Reshaping a minibinder for a Cellvibrionaceae methyltransferase

A tryptophan in a surface loop is the landmark of this site on a SAM-dependent methyltransferase from Cellvibrionaceae. Nearby lie an aspartate on a strand and another loop carrying a lysine and two leucines. Facing them is a helical minibinder of 64 residues. Every structure and outcome here is a computed prediction, with nothing measured at the bench.

Target sequence: MEADRVRWDKRFDERPLTQPSVPAFFVEQSVSLPWGRALDVASGDGAVALWFARQGYDVTAMDISSVALSRLQGFADQEKLLINCKNIDLDDRSALETGLTETYELICLAHFKPSQELLEFLGSCLAPGGQLLLSTFNLQHHQHNGFSKRFCLTPGEFQSSVDGLHCVHYQSVRRGDSFMDDYRWQCSS

Starting binder: NEEELIEWARRRLRAILRRYRETGDEEAFDIYISFFRERAGLEGPEESREILAAIREVEEEVRQ

Modelled complex:
């Protein structure tokens, strides 16, 4: 949404020029993931995108904030990484359908609570054998750190109800001061 | 599958070679190729062998 774009543009414009940290789940899963095209959804300034680009993936990063994507491109340029950036509003289904015409072996969501509708759409963008990964804050993060509850995953919320996706890994985990739910799905068929 | 991965890797390598020739940035090419080689080494023996051969082909073309 436009208000989200303005808010995220401002937040990223105010960030120091240091590269973001990749959530541990993506590092932990890396060696077992299918290689090929990777899509980083709601990438921000590119922690996950940069991580997979360093692993030789053909990476596309998409975010509503052009400021975040400009920061991402700067980080990628510094390391001589090739990342395709797309400025897309995730609430605009037509823009998503127009902007995502390929299929992907790997789709990632970090620090972003998707709707079930968005998850199902992203599942339809997986190549055969492709996998979708999600790592974001859970209710314990709200309880311990005061993070907004409406952006937190509830226990097991996506384990069994996402059409077209088979959940092959789910955990609730504490990493330092962060409380995360991690999901890995594979395309059902 | 094994053949789809090898085909993807060959096409990706040709795209990287084309981009290097458009930009002339030899350092970027070398850096990308080192990432690609390392990742290919994590695949199965046949995939790794085929992709490493494809890497040598684009490295040879760069010297032309």
């Amino acid at each position: 949404m436009e208000a989200d774009r303005v808010r995220w543009d401002k937040r990223f414009d105010e960030r120091p020029l240091t590269q973001p940290s990749v959530p541990a789940f993506f590092v932990e899963q890396s060696v077992s993931l299918p290689w090929g095209r990777a899509l980083d959804v709601a990438s921000g300034d590119g922690a996950v995108a940069l991580w997979f680009a360093r692993q030789g993936y053909d990476v596309t990063a998409m975010d509503i904030s052009s400021v975040a994507l400009s920061r991402l491109q700067g980080f990628a340029d510094q390391e001589k990484l090739l990342i395709n950036c797309k400025n897309i509003d995730l609430d605009d289904r037509s823009a998503l359908e127009t902007g995502l015409t390929e299929t992907y072996e790997l789709i990632c969501l970090a620090h972003f609570k998707p709707s079930q509708e968005l998850l199902e759409f992203l599942g339809s963008c997986l190549a055969p054998g492709g996998q979708l990964l999600l790592s974001t804050f859970n209710l314990q993060h709200h309880q311990h750190n005061g993070f907004s509850k409406r952006f937190c995953l509830t226990p097991g919320e996506f384990q069994s109800s996402v059409d077209g996706l088979h959940c092959v890994h789910y955990q609730s985990v504490r990493r330092g001061d962060s409380f995360m739910d991690d999901y890995r799905w594979q395309c059902s068929s | 599958n094994e053949e789809e991965l090898i085909e993807w890797a060959r096409r990706r390598l040709r795209a990287i070679l084309r981009r290097y020739r458009e930009t002339g940035d030899e350092e970027a090419f070398d850096i990308y190729i080192s990432f690609f080689r390392e990742r290919a080494g994590l695949e199965g023996p046949e995939e790794s062998r085929e992709i490493l051969a494809a890497i040598r082909e684009v490295e040879e073309e760069v010297r032309q």

The tryptophan is target W35, and in the starting model binder residues L5, W8, F36, R39, A40 and E43 gather around it. Binder R12 forms a salt bridge with target D58, while binder D25 pairs with target K80. Each round makes one or more swaps in the baseline, meaning the best design so far.

Round 1. The predicted verdict on R39Y is sharply reduced binding. R39, on the binder's second helix, lies against target W35 and Q55 and hydrogen bonds to the backbone of target L33. With tyrosine there, the binder has no reliable placement. A rigid ring may be a poor substitute for arginine's flexible reach, and R39 stays.

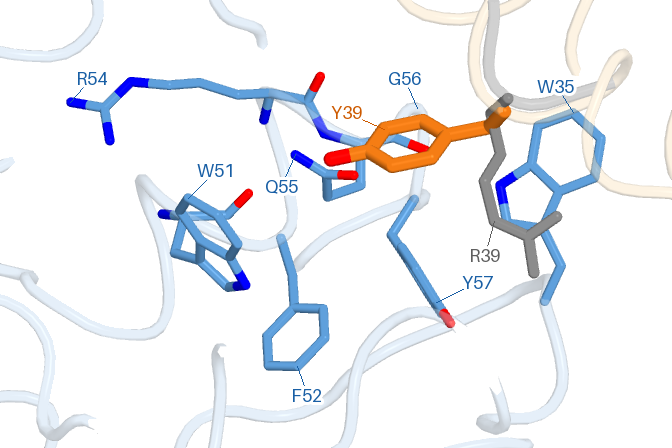
R39Y is overlaid on the earlier pose, with the old side chain in gray, the new one in orange, and target residues including W35 and Q55 in blue. In every panel, a dashed line is a polar contact in that particular model; a bond that most other predictions lack is treated as absent in the text.

Round 2. The modelled interface after R19S, E43R and I51V is plausibly far less stable. In the baseline, R19 on the first helix rests on target L82, loop residue E43 meets target W35, and I51 on the third helix grazes that tryptophan. The variant has no convincing docked position, and the blame cannot be divided among the swaps. All are dropped.

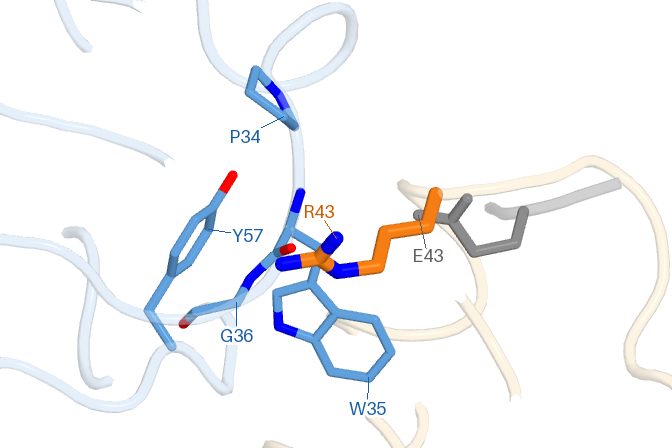
E43R is overlaid on the earlier pose beside target P34, W35 and G36.

Round 3. If F36Y is tested, it is expected to come out far behind the baseline. F36 on the second helix presses against target W35. Tyrosine adds only a hydroxyl, yet the binding arrangement becomes uncertain, perhaps because a polar group is costly to bury there. The phenylalanine stays.

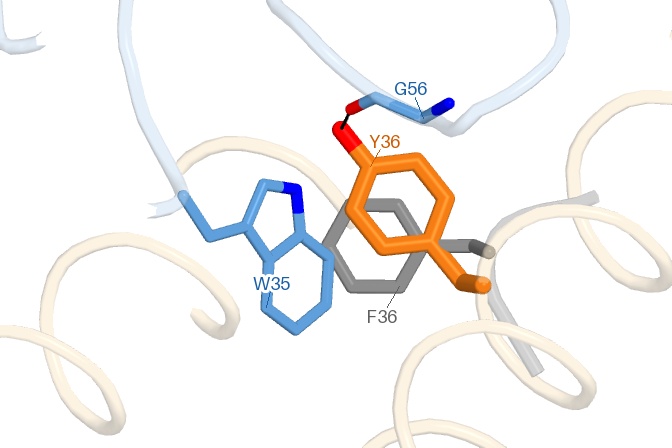
F36Y is shown with target W35 and G56.

Round 4. For E27D, the computed verdict is much weaker binding. E27 on the second helix only brushes target K80, and aspartate keeps its charge on a shorter side chain. So light a contact does not explain why the variant fails to settle on the target. The swap is discarded.

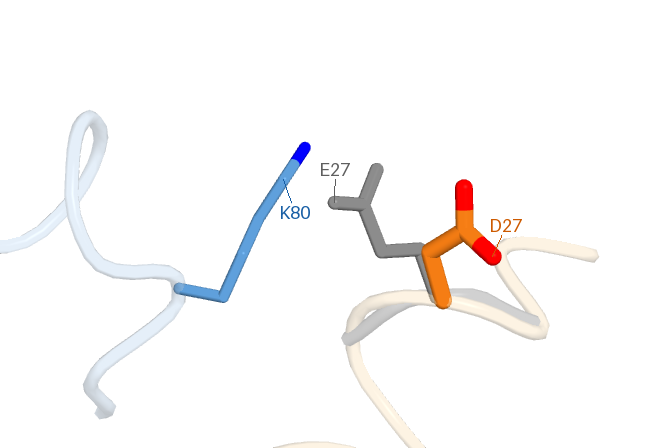
E27D is superimposed on the earlier pose near target K80.

Round 5. After I16A, the predicted interface is plausibly much less stable. I16 on the first helix has no lasting contact with the target, yet alanine leaves the complex poorly defined. Isoleucine might support the binder's own fold, though the contacts cannot show that. I16 is retained.

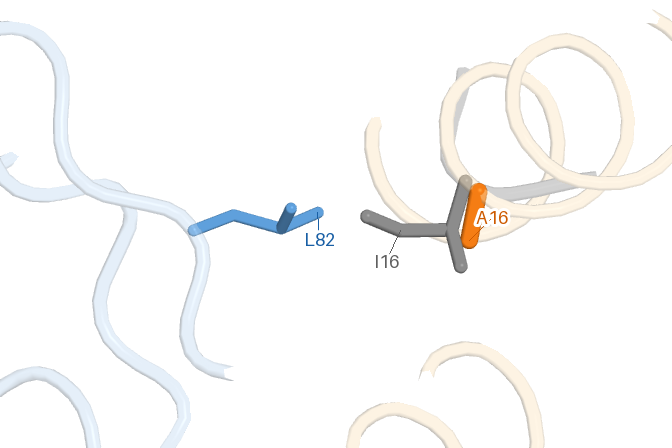
I16A is superimposed on the earlier pose near target L82.

Round 6. Put to the test, W8F is predicted to finish far ahead of the baseline. On the first helix, phenylalanine keeps the tryptophan's contacts with target W35 and G36 and also reaches D58. Elsewhere, binder R12 gains packing and a backbone hydrogen bond with target L82, binder R19 bonds to the backbone of target K80, and binder E43 leaves W35. The smaller ring may let the whole helix seat better. W8F is carried forward.

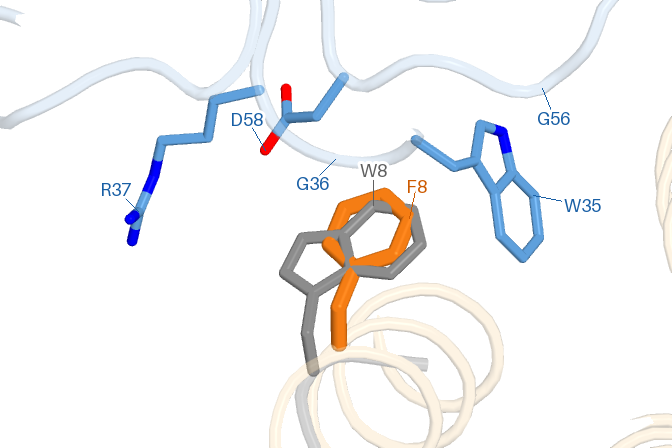
W8F is shown among target W35, G36, R37 and D58.

Round 7. The verdict on F35I is improved predicted binding. Binder F35, on the second helix, lies against target R54, G56 and L81, whereas isoleucine only skims that patch. Meanwhile binder A9 comes into contact with target W35, so less bulk here possibly allows a better fit elsewhere. F35I joins the baseline.

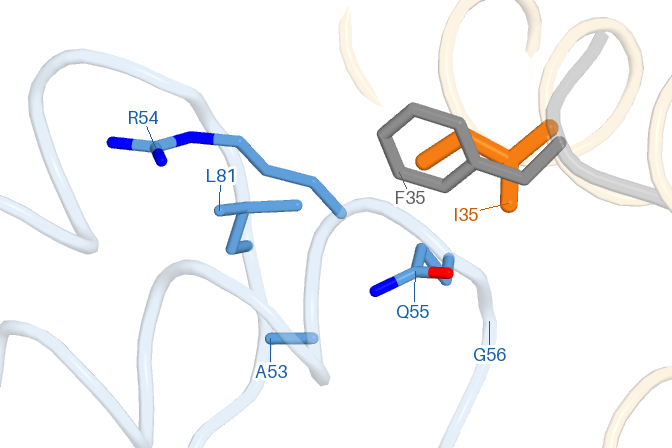
F35I is shown facing target R54, Q55, G56 and L81.

Round 8. With R39H, the modelled interface is plausibly far less stable. In this baseline R39 still leans on target W35, but the histidine variant cannot be placed with confidence. Histidine is shorter and mostly neutral, so lost reach or lost charge could be responsible. The baseline stands.

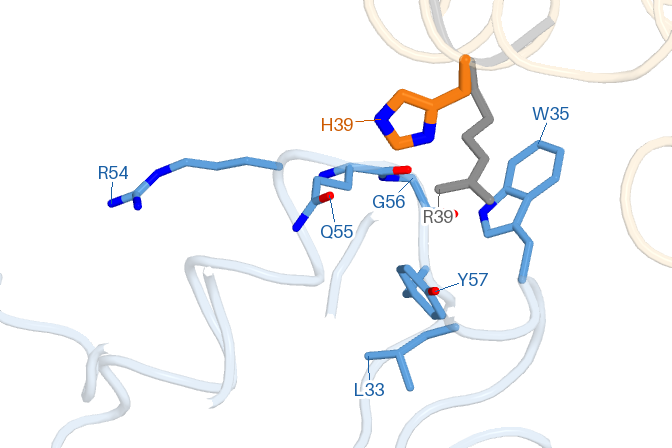
R39H is overlaid on the earlier pose near target L33, W35 and Q55.

Round 9. If I6V, R12F and E38K are tested together, the prediction puts them ahead of the baseline. Position 12 on the first helix gives up its salt bridge to target D58 and its hydrogen bond to L82, and instead lays a ring against Y57, D58 and L82. Binder R39 also picks up target Q55. Binder positions 6 and 38 make no consistent target contact before or after, so better packing by F12 is a tempting explanation, but the gain belongs to the group. All three swaps are kept.

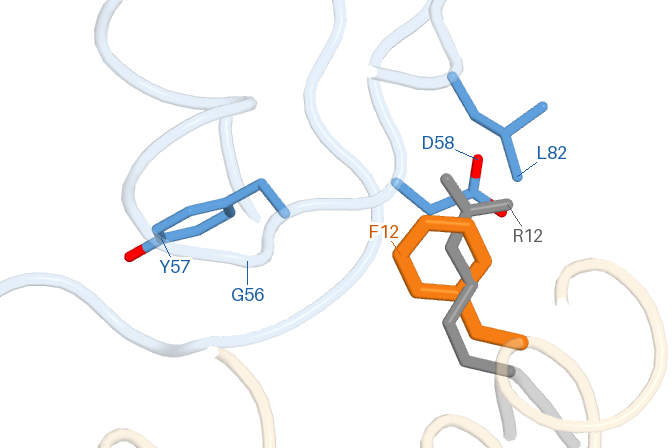
R12F is shown against target Y57, D58 and L82.

Round 10. R19H draws a verdict of reduced predicted binding. Histidine still touches target L82 but loses arginine's hydrogen bond to the K80 backbone, probably because it is too short. Binder D25 and E27 gain packing against K80, apparently without making up the difference. R19 stays.

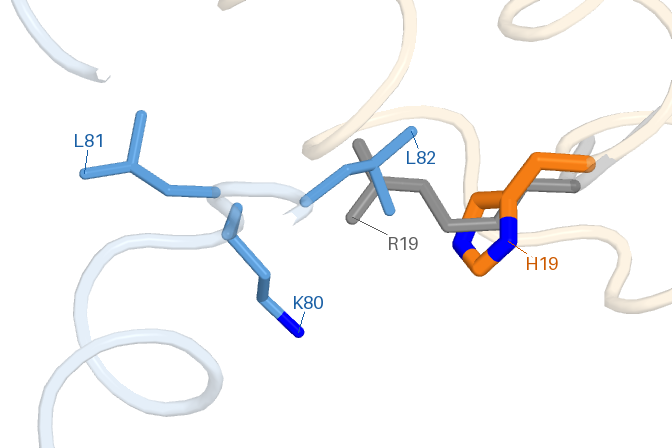
R19H is shown beside target K80, L81 and L82.

Round 11. The computed interface after F12A is plausibly far less stable. Alanine keeps none of the ring's contacts with target Y57, D58 and L82, and the binder shifts on the target. Made alone, this swap suggests that a large side chain here helps hold the first helix in place. F12 is retained.

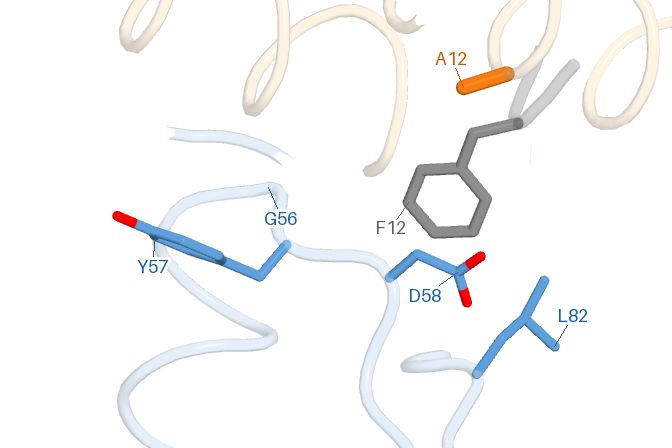
F12A is shown with target G56, Y57, D58 and L82.

Round 12. A design with L5M, F12S and Y32K is expected to land far behind the baseline. M5 on the first helix still meets target W35, but S12 loses the ring's contacts. On the second helix, Y32 by now nestles against target L81 and L82 and hydrogen bonds to the L82 backbone, while its lysine replacement hardly reaches K80. The binder moves, with R19 losing its bond to target K80 and R39 leaving Q55. Round 11 makes F12S a suspect, although the others may contribute. None is kept.

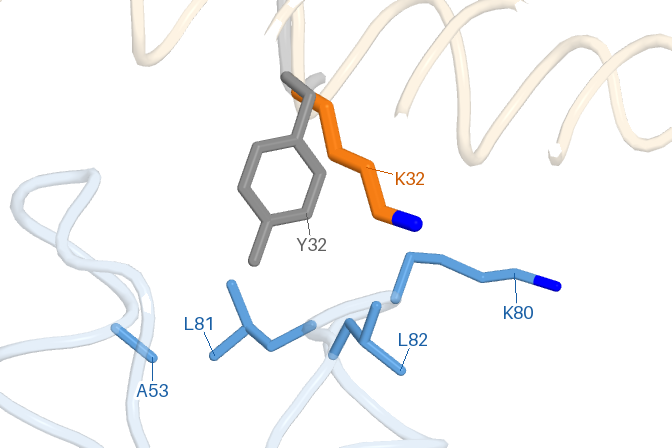
Y32K is shown near target K80, L81 and L82.

Round 13. The predicted verdict on I31T, Y32N and E46D is reduced binding. On the second helix, T31 preserves the contact with target K80, while N32 trades tyrosine's hold on L81 and L82 for a hydrogen bond to the K80 backbone. Binder R19 loses its own bond there, and binder A40 gains contact with target W35. Position 46 on the third helix engages the target in neither form. The missing ring may be the main cost, but it is not isolated. The baseline is unchanged.

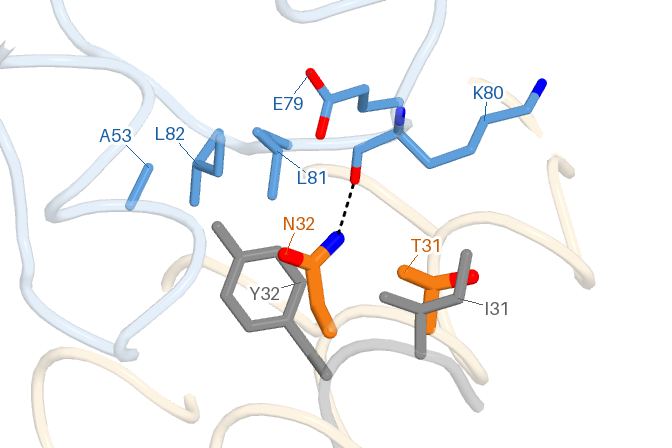
Y32N and I31T are shown alongside target E79, K80, L81 and L82.

Round 14. After E2A, the modelled interface is plausibly about as stable as before. Neither side chain at this spot near the start of the first helix keeps contact with the target, which fits a neutral result. The baseline keeps E2.

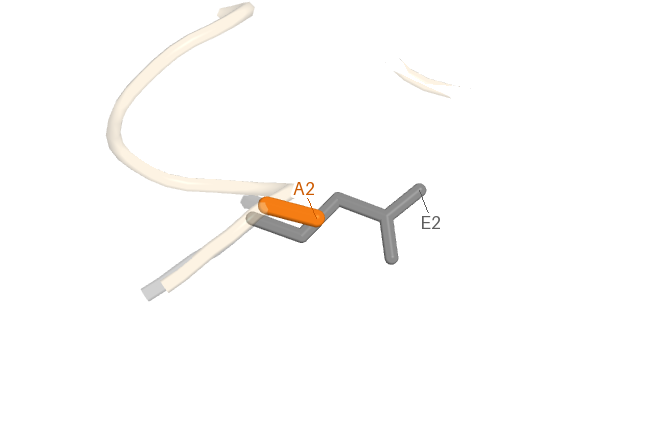
E2A is shown with no target residue close enough to draw.

Round 15. If R39P is tested, it is predicted to trail the baseline by a wide margin. The swap removes the side chain lying along target W35 and Q55, and no dependable bound arrangement emerges. Proline may also distort the second helix, but tyrosine and histidine fare badly too, pointing to something arginine itself supplies. R39 stays.

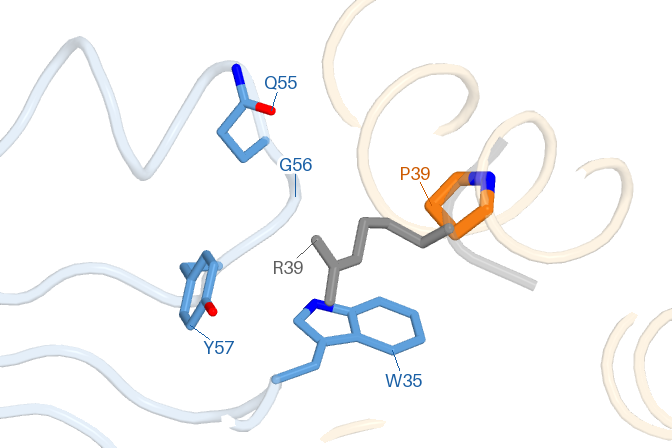
R39P is overlaid on the earlier pose near target W35 and Q55.

Round 16. For R11Y, D25W and Y32V, the computed verdict is greatly reduced binding. Replacing R11 on the first helix removes a positive charge close to target R37, which could help in principle. However, loop residue D25 can no longer form its salt bridge with target K80, and position 32 loses the ring that rests on target L81 and L82. The variant's placement is too uncertain to read new contacts, and the effects cannot be separated. All three are dropped.

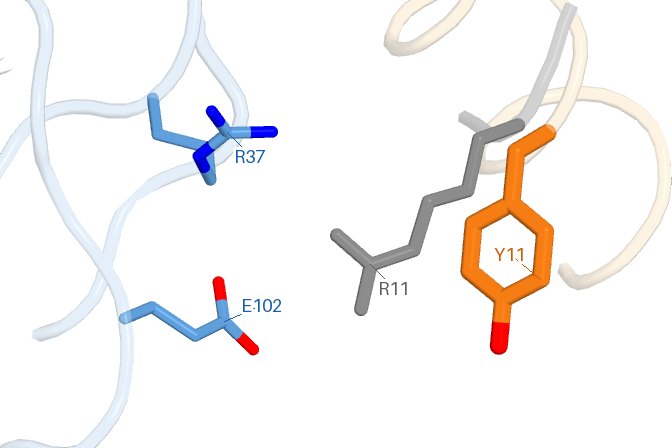
R11Y is superimposed on the earlier pose near target R37 and E102.

The best design overall comes from round 9 and carries I6V, W8F, R12F, F35I and E38K. Its predicted binding is far better than that of the starting binder, and its interface is modelled with confidence.

Final binder: NEEELVEFARRFLRAILRRYRETGDEEAFDIYISIFRKRAGLEGPEESREILAAIREVEEEVRQ

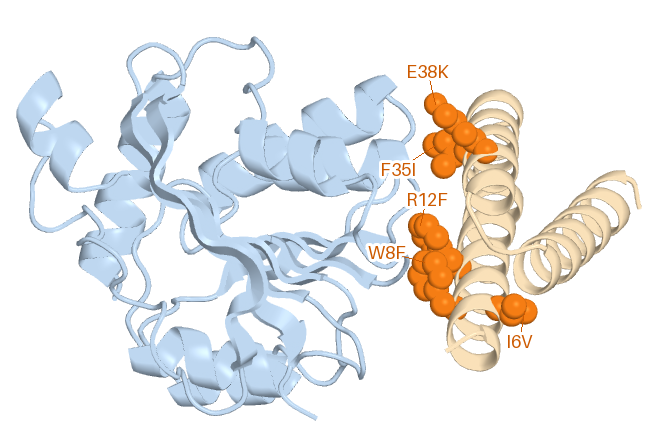
The final complex is shown with the target in pale blue, the binder in pale orange, and side chains that differ from the start as orange spheres.

The predictions favor a binder that surrounds target W35 with L5, F8, F36 and the long side chain of R39. Phenylalanine is preferred to tryptophan at binder position 8 and to tyrosine at 36, and arginine beats every replacement tried at 39. More contact is not always better, since at binder position 35 a lightly touching isoleucine outperforms phenylalanine.

Across the rest of the site, the favored design sets a ring at position 12 against target Y57, D58 and L82, with an arginine at 19 reaching the K80 backbone. Binder Y32 covers target L81 and L82, while acidic D25 and nonpolar A28 and I31 flank K80, although no single swap isolates their worth. The predictions argue against shrinking F12, replacing R19 or R39, or assuming that residues with little target contact, such as I16 and E27, are free to change.